Scientist: A tryptophan sits in the middle of this site, among tyrosines, methionines and acidic side chains. It belongs to the target, a DUF7660 domain-containing protein from Acinetobacter.

The target sequence is: MNKLNETVEKINTKEDFLEFTQILIEDFSLNKWENNNLADYLEGINSWVDDMDGYFENMKDFDALEKIKKNQLDWKILAKILLAATMYE

The starting design, a minibinder of 71 residues, is: MILSYEQIKKLKRKLKKNLNPEEKKYFKKVAFFYTAYLYAKRDGDKKKEKEYHLGANRAILITAILKKRSQ

A model of the two together, with the target as the first chain:
Amino acid sequence: MNKLNETVEKINTKEDFLEFTQILIEDFSLNKWENNNLADYLEGINSWVDDMDGYFENMKDFDALEKIKKNQLDWKILAKILLAATMYE
Amino acid sequence: MILSYEQIKKLKRKLKKNLNPEEKKYFKKVAFFYTAYLYAKRDGDKKKEKEYHLGANRAILITAILKKRSQ
């Protein structure tokens, strides 16, 4: 998780995102995910996206907050959603 | 007074609807502490795990108290 969490913060490009998702795929094989089936993972996505403005507010991530307010995503926000969805219920 | 994380999860789902601005302020802290707790737990950081559990607990109980008063 620390490696993934550090990697996610460095994402800026499509290529960075692709590298992150390869690491995430590998992580599923190496570590136990709380949300370890498709339905639970999709629910995790739904739940965290509903709550993520609170996460970004507390982290003082104003760039992410501005994009969320404009109904916009970037590669970094998308990756953070996918990472949180592995465990957020 | 100290809820388990499973109890925090259930209460979070119950409380999230129709929050006024003050309630939302504290509910948003639950999202942070809940996420941070899970990262700390997976990392094996017992000190942060406990700290973030207590943070989530405080935030959710404040949200619940405020919501009860507003009803």

How do the two meet?

Colleague: Every structure and outcome here is predicted by computation, and none is measured. That tryptophan, W48, forms a hydrogen bond with T35 on the binder's second helix. On the same helix, F32 lies against the target's Y55, N58 and M59, and L38 against its M87 and Y88. The binder's first helix presents K9, K12, R13 and K16 to the target's acidic E43, D50, D51 and E89.

Scientist: What does F32Y do in the binder?

Colleague: Predicted binding is about the same. The tyrosine ring covers the target's Y55, N58 and M59 as the phenylalanine does, and the added hydroxyl finds no steady partner. Elsewhere, binder D43 loses some contact with target N2. The starting design remains the best so far.

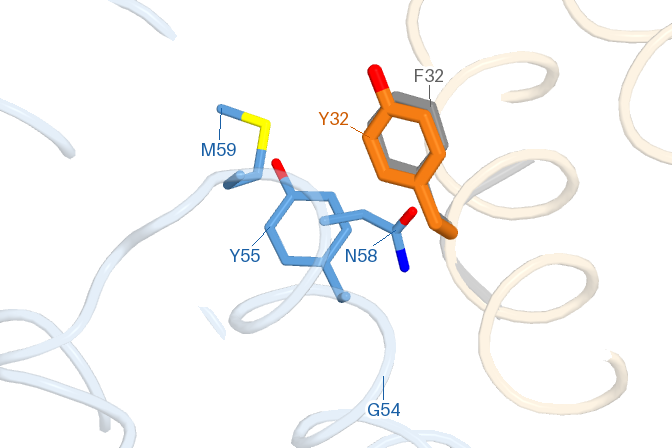
F32Y is shown with the old side chain in gray, the new one in orange, and target residues G54, Y55, N58 and M59 in blue. Here and below, any dashes link polar atoms that lie close in one sampled model; some don't hold up in repeat predictions, and the text doesn't count them.

Scientist: And Y5Q, on the first helix?

Colleague: That change is expected to help. The tyrosine has no lasting contact with the target, whereas glutamine hydrogen bonds to the target's E34. A flexible amide probably suits this acidic loop residue better than a bulky ring does. This variant becomes the best design so far.

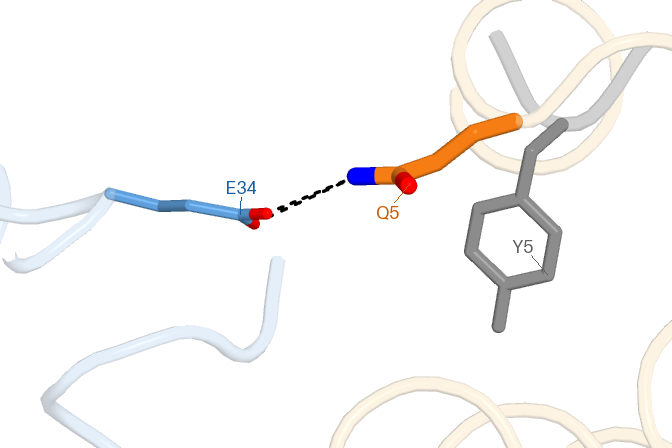
Y5Q is shown with target residue E34.

Scientist: What about adding K16L+L38F?

Colleague: The pair is computed to be highly unfavorable. Beforehand, K16 forms salt bridges with the target's D50 and D51, and L38 rests on its M87 and Y88. Afterward, the binder cannot be placed reliably, so there are no new contacts to interpret, and this variant alone cannot divide the blame. Neither change is kept.

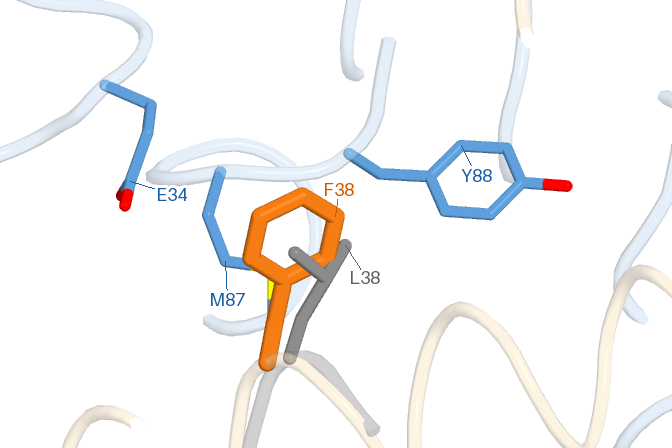
L38F is shown with target residues E34, M87 and Y88.

Scientist: How does A36L fare?

Colleague: This variant is expected to be a stronger binder. Alanine makes no consistent contact from this spot on the second helix, but leucine reaches the target's Y55. Covering more of that ring may explain the gain, even though binder Y39, R42 and D43 give up some packing. The best design so far now carries Y5Q+A36L.

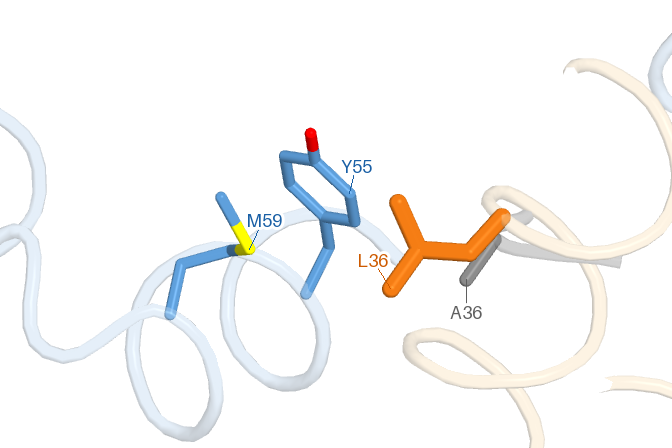
A36L is shown beside target residues Y55 and M59.

Scientist: L38I only moves a branch in the side chain. What happens?

Colleague: It is expected to hurt. Isoleucine keeps the leucine's contacts with the target's M87 and Y88 and adds A84. However, binder Y39 comes off A84, binder L36 comes off target Y55, and binder E6 ends up near the like-charged target E89. Branching close to the backbone may shift how the helix sits. L38 stays.

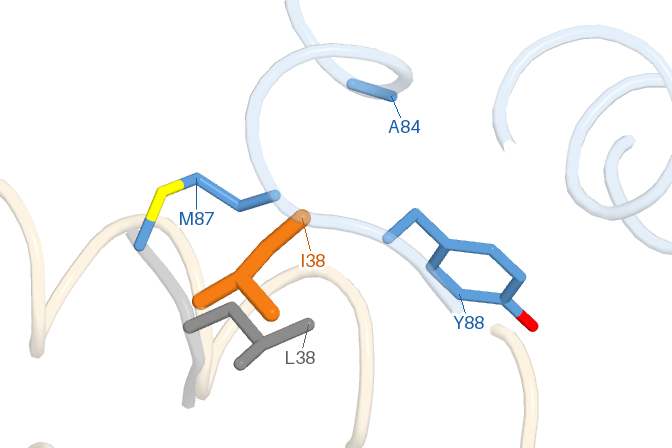
L38I is shown among target residues A84, M87 and Y88.

Scientist: What does K16L do by itself?

Colleague: The result is expected to be a much weaker binder. The lysine's salt bridges with the target's D50 and D51 vanish, and leucine only grazes D50. Binder F32 also loses touch with target Y55. This acidic patch seems to need a positive partner, which could account for the earlier K16L+L38F outcome too. The lysine is retained.

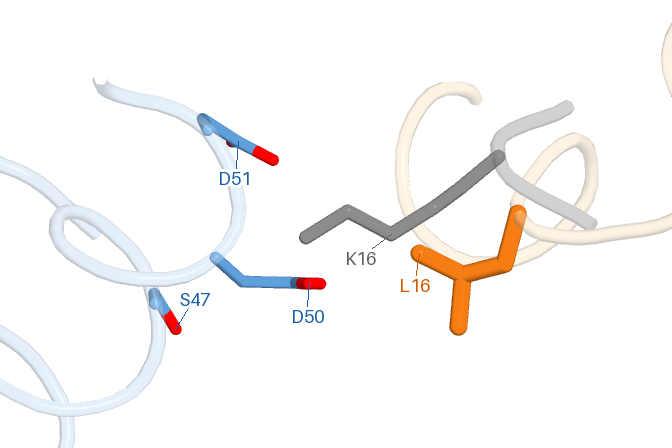
K16L is shown with target residues S47, D50 and D51.

Scientist: And F32V+K41A, both on the second helix?

Colleague: Together they are expected to hurt badly. Where phenylalanine spans the target's Y55, N58 and M59, valine reaches only N58. K41 just brushes the target's E34, and alanine has no regular contact. The loss at position 32 looks larger, but this variant does not separate the changes, and both are dropped.

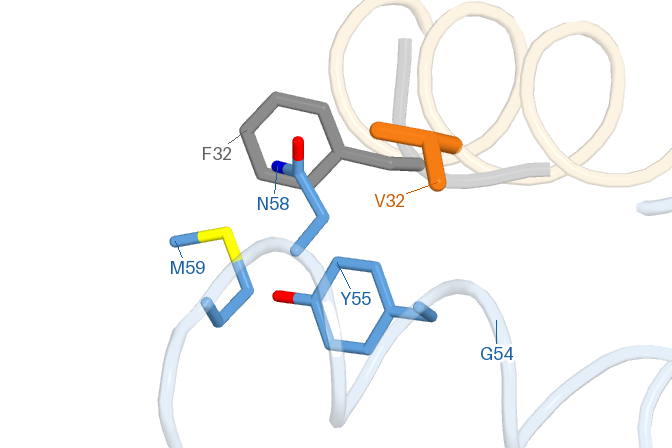
F32V is shown with target residues G54, Y55, N58 and M59.

Scientist: How about F32L?

Colleague: Little difference in binding is expected. Leucine still reaches the target's Y55, N58 and M59, which suggests that a sufficiently long nonpolar side chain can stand in for the ring. Binder L36 slips off Y55, while binder D45 gains a salt bridge with target K3. The best design so far is unchanged.

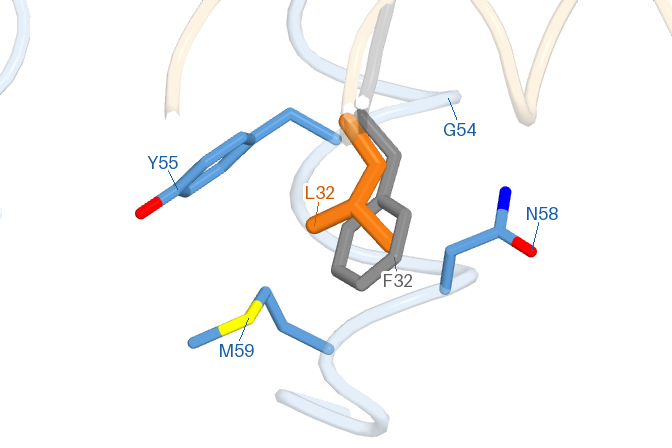
F32L is shown beside target residues G54, Y55, N58 and M59.

Scientist: T35V alters the residue facing the tryptophan. What is the prediction?

Colleague: It is computed to be roughly neutral. Threonine hydrogen bonds to the target's W48 and leans on Y55. Valine, similar in shape but without the hydroxyl, nestles against W48, Y55 and Y88. The extra nonpolar contact plausibly offsets the lost hydrogen bond. T35 remains in place.

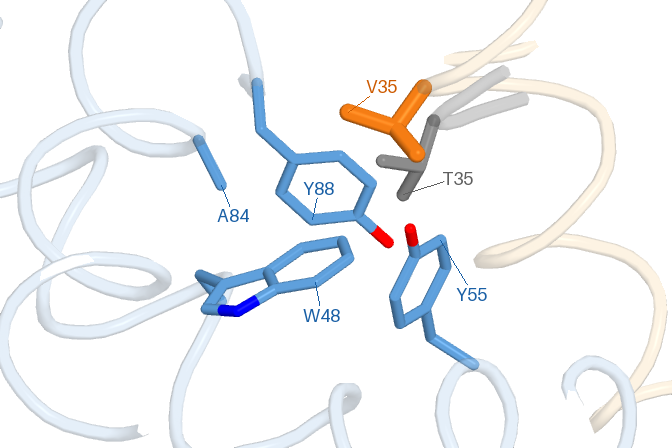
T35V is shown among target residues W48, Y55, A84 and Y88.

Scientist: What comes of K16L+K28A?

Colleague: That combination is computed to be strongly unfavorable. L16 has no stable contact to replace the salt bridges with the target's D50 and D51. On the second helix, A28 gives up the lysine's salt bridge with target E57, but keeps the packing on G54 and the backbone hydrogen bond to N58. Since K16L alone is already very costly, this says little about K28A. Neither carries forward.

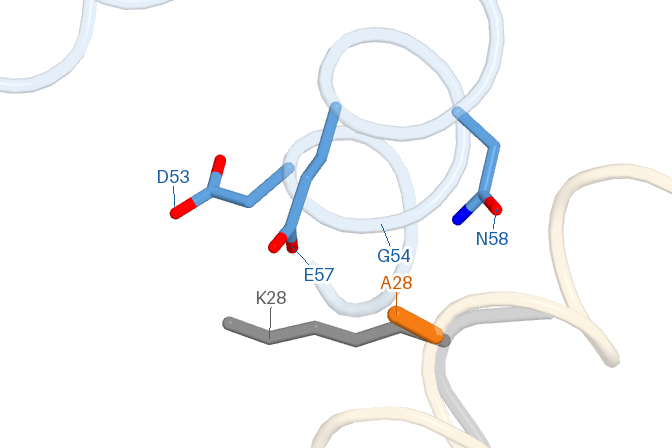
K28A is shown with target residues D53, G54, E57 and N58.

Scientist: And F32V alone?

Colleague: It is expected to give a far weaker binder. With phenylalanine's cover of the target's Y55, N58 and M59 removed, the prediction settles on no dependable arrangement of the complex. So F32V does not need K41A to do harm. Valine is probably too short here, and it also suits a helix less well than leucine. The change is set aside.

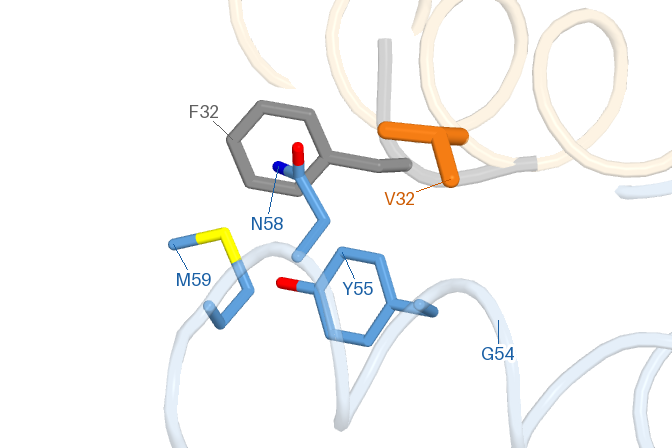
F32V is shown near target residues G54, Y55, N58 and M59.

Scientist: What does K28N do?

Colleague: This one is computed to be favorable. Asparagine preserves the contact with the target's G54 and the backbone hydrogen bond to N58, and trades the salt bridge with E57 for a hydrogen bond. Those contacts do not clearly explain the gain, though they suggest that a positive charge is unnecessary here. K28N joins Y5Q+A36L in the best design so far.

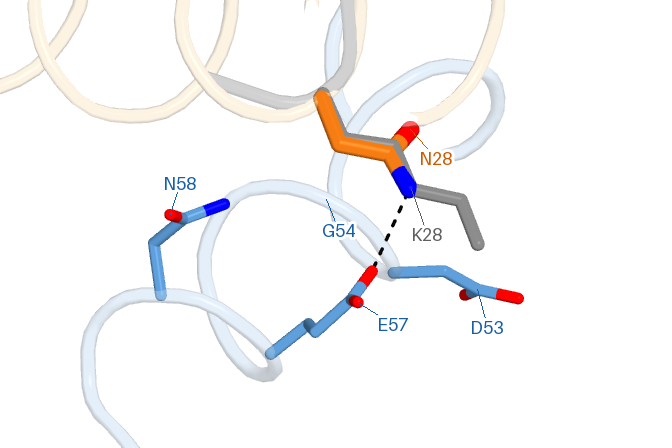
K28N is shown with target residues D53, G54, E57 and N58.

Scientist: Then N28A, at the same position?

Colleague: Binding is expected to stay about level. Alanine loses the hydrogen bond to the target's E57 while still touching G54 and keeping the backbone hydrogen bond to N58. The link to E57 therefore appears to contribute little. The best design so far keeps N28.

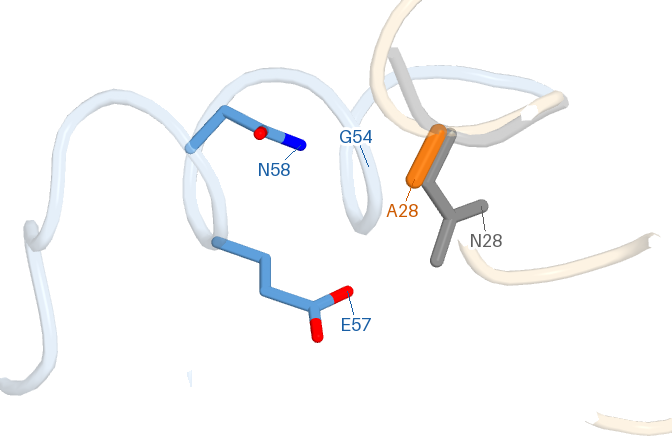
N28A is shown beside target residues G54, E57 and N58.

Scientist: What about N28G+F32Y?

Colleague: The pair is expected to help. Glycine lets go of the target's G54 and E57, leaving the backbone hydrogen bond to N58, and Y32 covers Y55, N58 and M59 just as F32 does. Binder Y39 loses its contact with target L83. None of this accounts for the improvement. F32Y alone is neutral in the starting design and N28G is not isolated, so the credit goes to the combination. Both enter the best design so far.

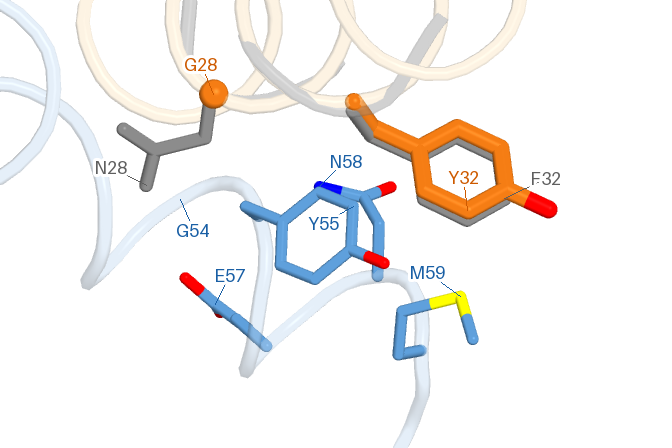
N28G+F32Y is shown with target residues G54, Y55, E57, N58 and M59.

Scientist: How does L36Y compare with that?

Colleague: It is expected to hurt a great deal. In this design leucine only skims the target's Y55, while tyrosine presses against it and forms a hydrogen bond. Binder Y34 also gains contact with target E89, but binder G28 loses its backbone hydrogen bond to target N58. The larger ring may push the helix out of position, although the contacts alone do not explain so large a drop. L36 is kept.

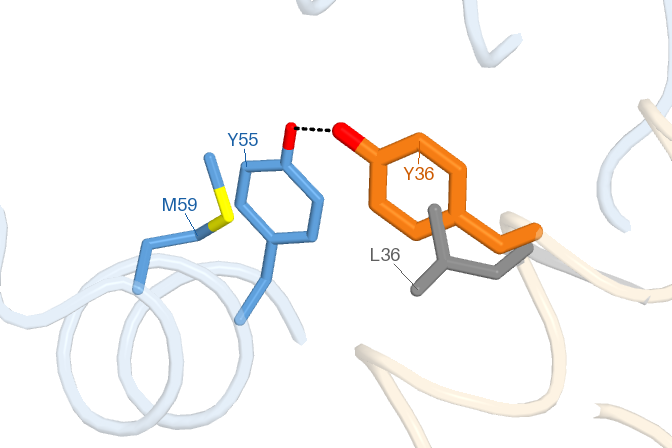
L36Y is shown with target residues Y55 and M59.

Scientist: And T35D?

Colleague: The change is computed to be very unfavorable. Aspartate lies against the target's Y55 and Y88 without threonine's hydrogen bond to W48. Valine lacks that bond too and is tolerated, so the likelier cost is burying a negative charge among aromatic rings on an already acidic surface. Threonine stays.

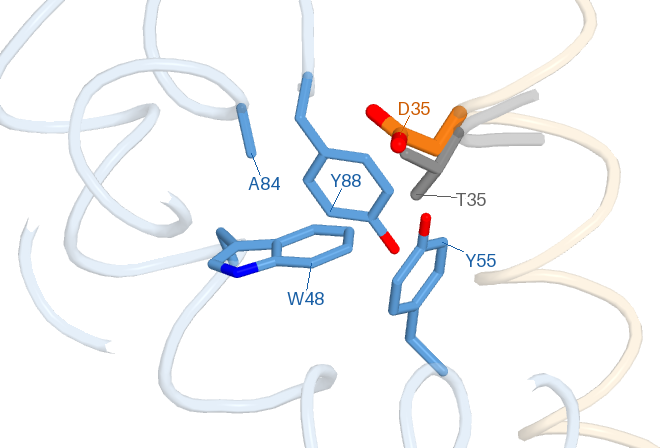
T35D is shown among target residues W48, Y55, A84 and Y88.

Scientist: What happens with K9R+K29G?

Colleague: That variant is expected to be a weaker binder. R9 keeps the lysine's packing and salt bridge with the target's E89. On the second helix, K29 hydrogen bonds to the target's N58, which glycine hardly reaches. The missing bond or a more flexible helix could be responsible, but an effect of the arginine cannot be excluded. Both lysines remain.

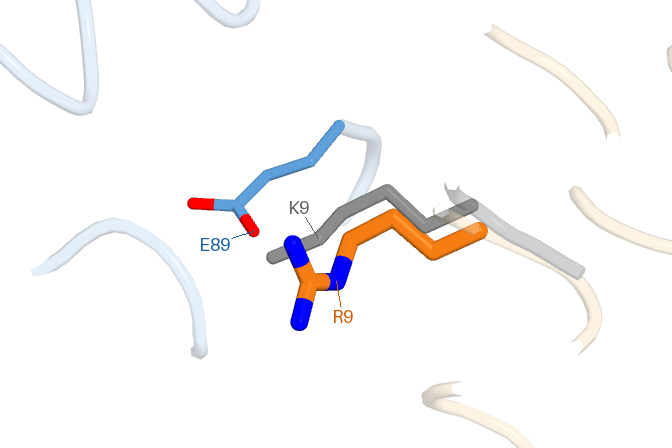
K9R is shown with target residue E89.

Scientist: And R13K, on the first helix?

Colleague: The computed effect is close to nil. Lysine forms a salt bridge with the target's E43, as arginine does, so either positive side chain seems to serve. The change is not carried forward.

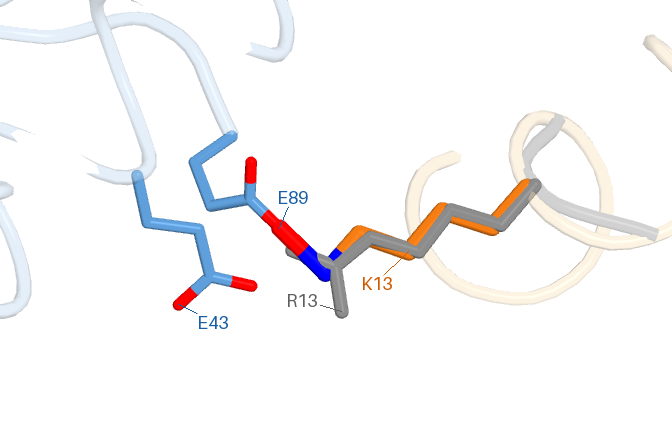
R13K is shown with target residues E43 and E89.

Scientist: Which design comes out best overall?

Colleague: The one that differs from the start by Y5Q+K28G+F32Y+A36L. It is expected to be a much stronger binder than the starting design, and its interface is predicted with confidence.

Its sequence is: MILSQEQIKKLKRKLKKNLNPEEKKYFGKVAYFYTLYLYAKRDGDKKKEKEYHLGANRAILITAILKKRSQ

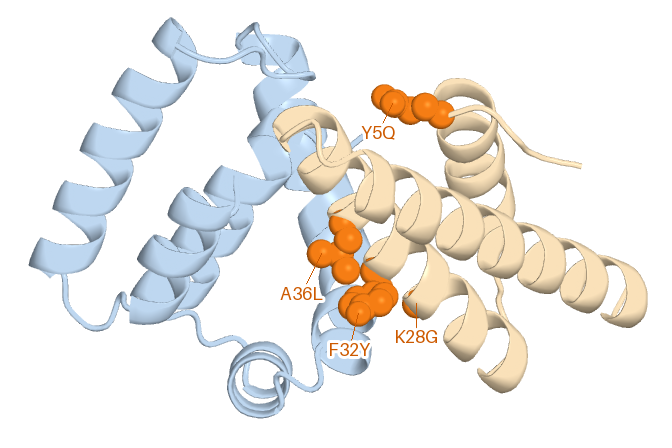
The whole final complex is shown with the target in pale blue, the binder in pale orange, and the side chains that differ from the start as orange spheres.

Scientist: So what does this target want from a binder?

Colleague: The predictions favor a positively charged first helix facing the target's acids. The clearest case is binder K16 against target D50 and D51, where leucine is very costly. Binder K9 and K12 pair with target E89 and D51, and position 13 can meet target E43 with arginine or lysine. At position 5, glutamine, which reaches target E34, is preferred to tyrosine.

On the second helix, they favor uncharged side chains sized to fit around the target's W48, Y55, M59, M87 and Y88. Binder position 32 needs the reach of phenylalanine, tyrosine or leucine, position 35 accepts threonine or valine, and positions 36 and 38 do best with leucine among the residues compared. Position 28 can be small and neutral, with glycine favored in combination with Y32, and the backbone hydrogen bond to target N58 persists in the leading designs.

The predictions argue against losing the charge at binder position 16, and against valine at 32, aspartate at 35, tyrosine at 36, isoleucine at 38 and the K9R+K29G pair. As L36Y and L38I suggest, a side chain that touches more of the target can still lower predicted binding, so its effect on the neighboring contacts deserves as much attention as its own.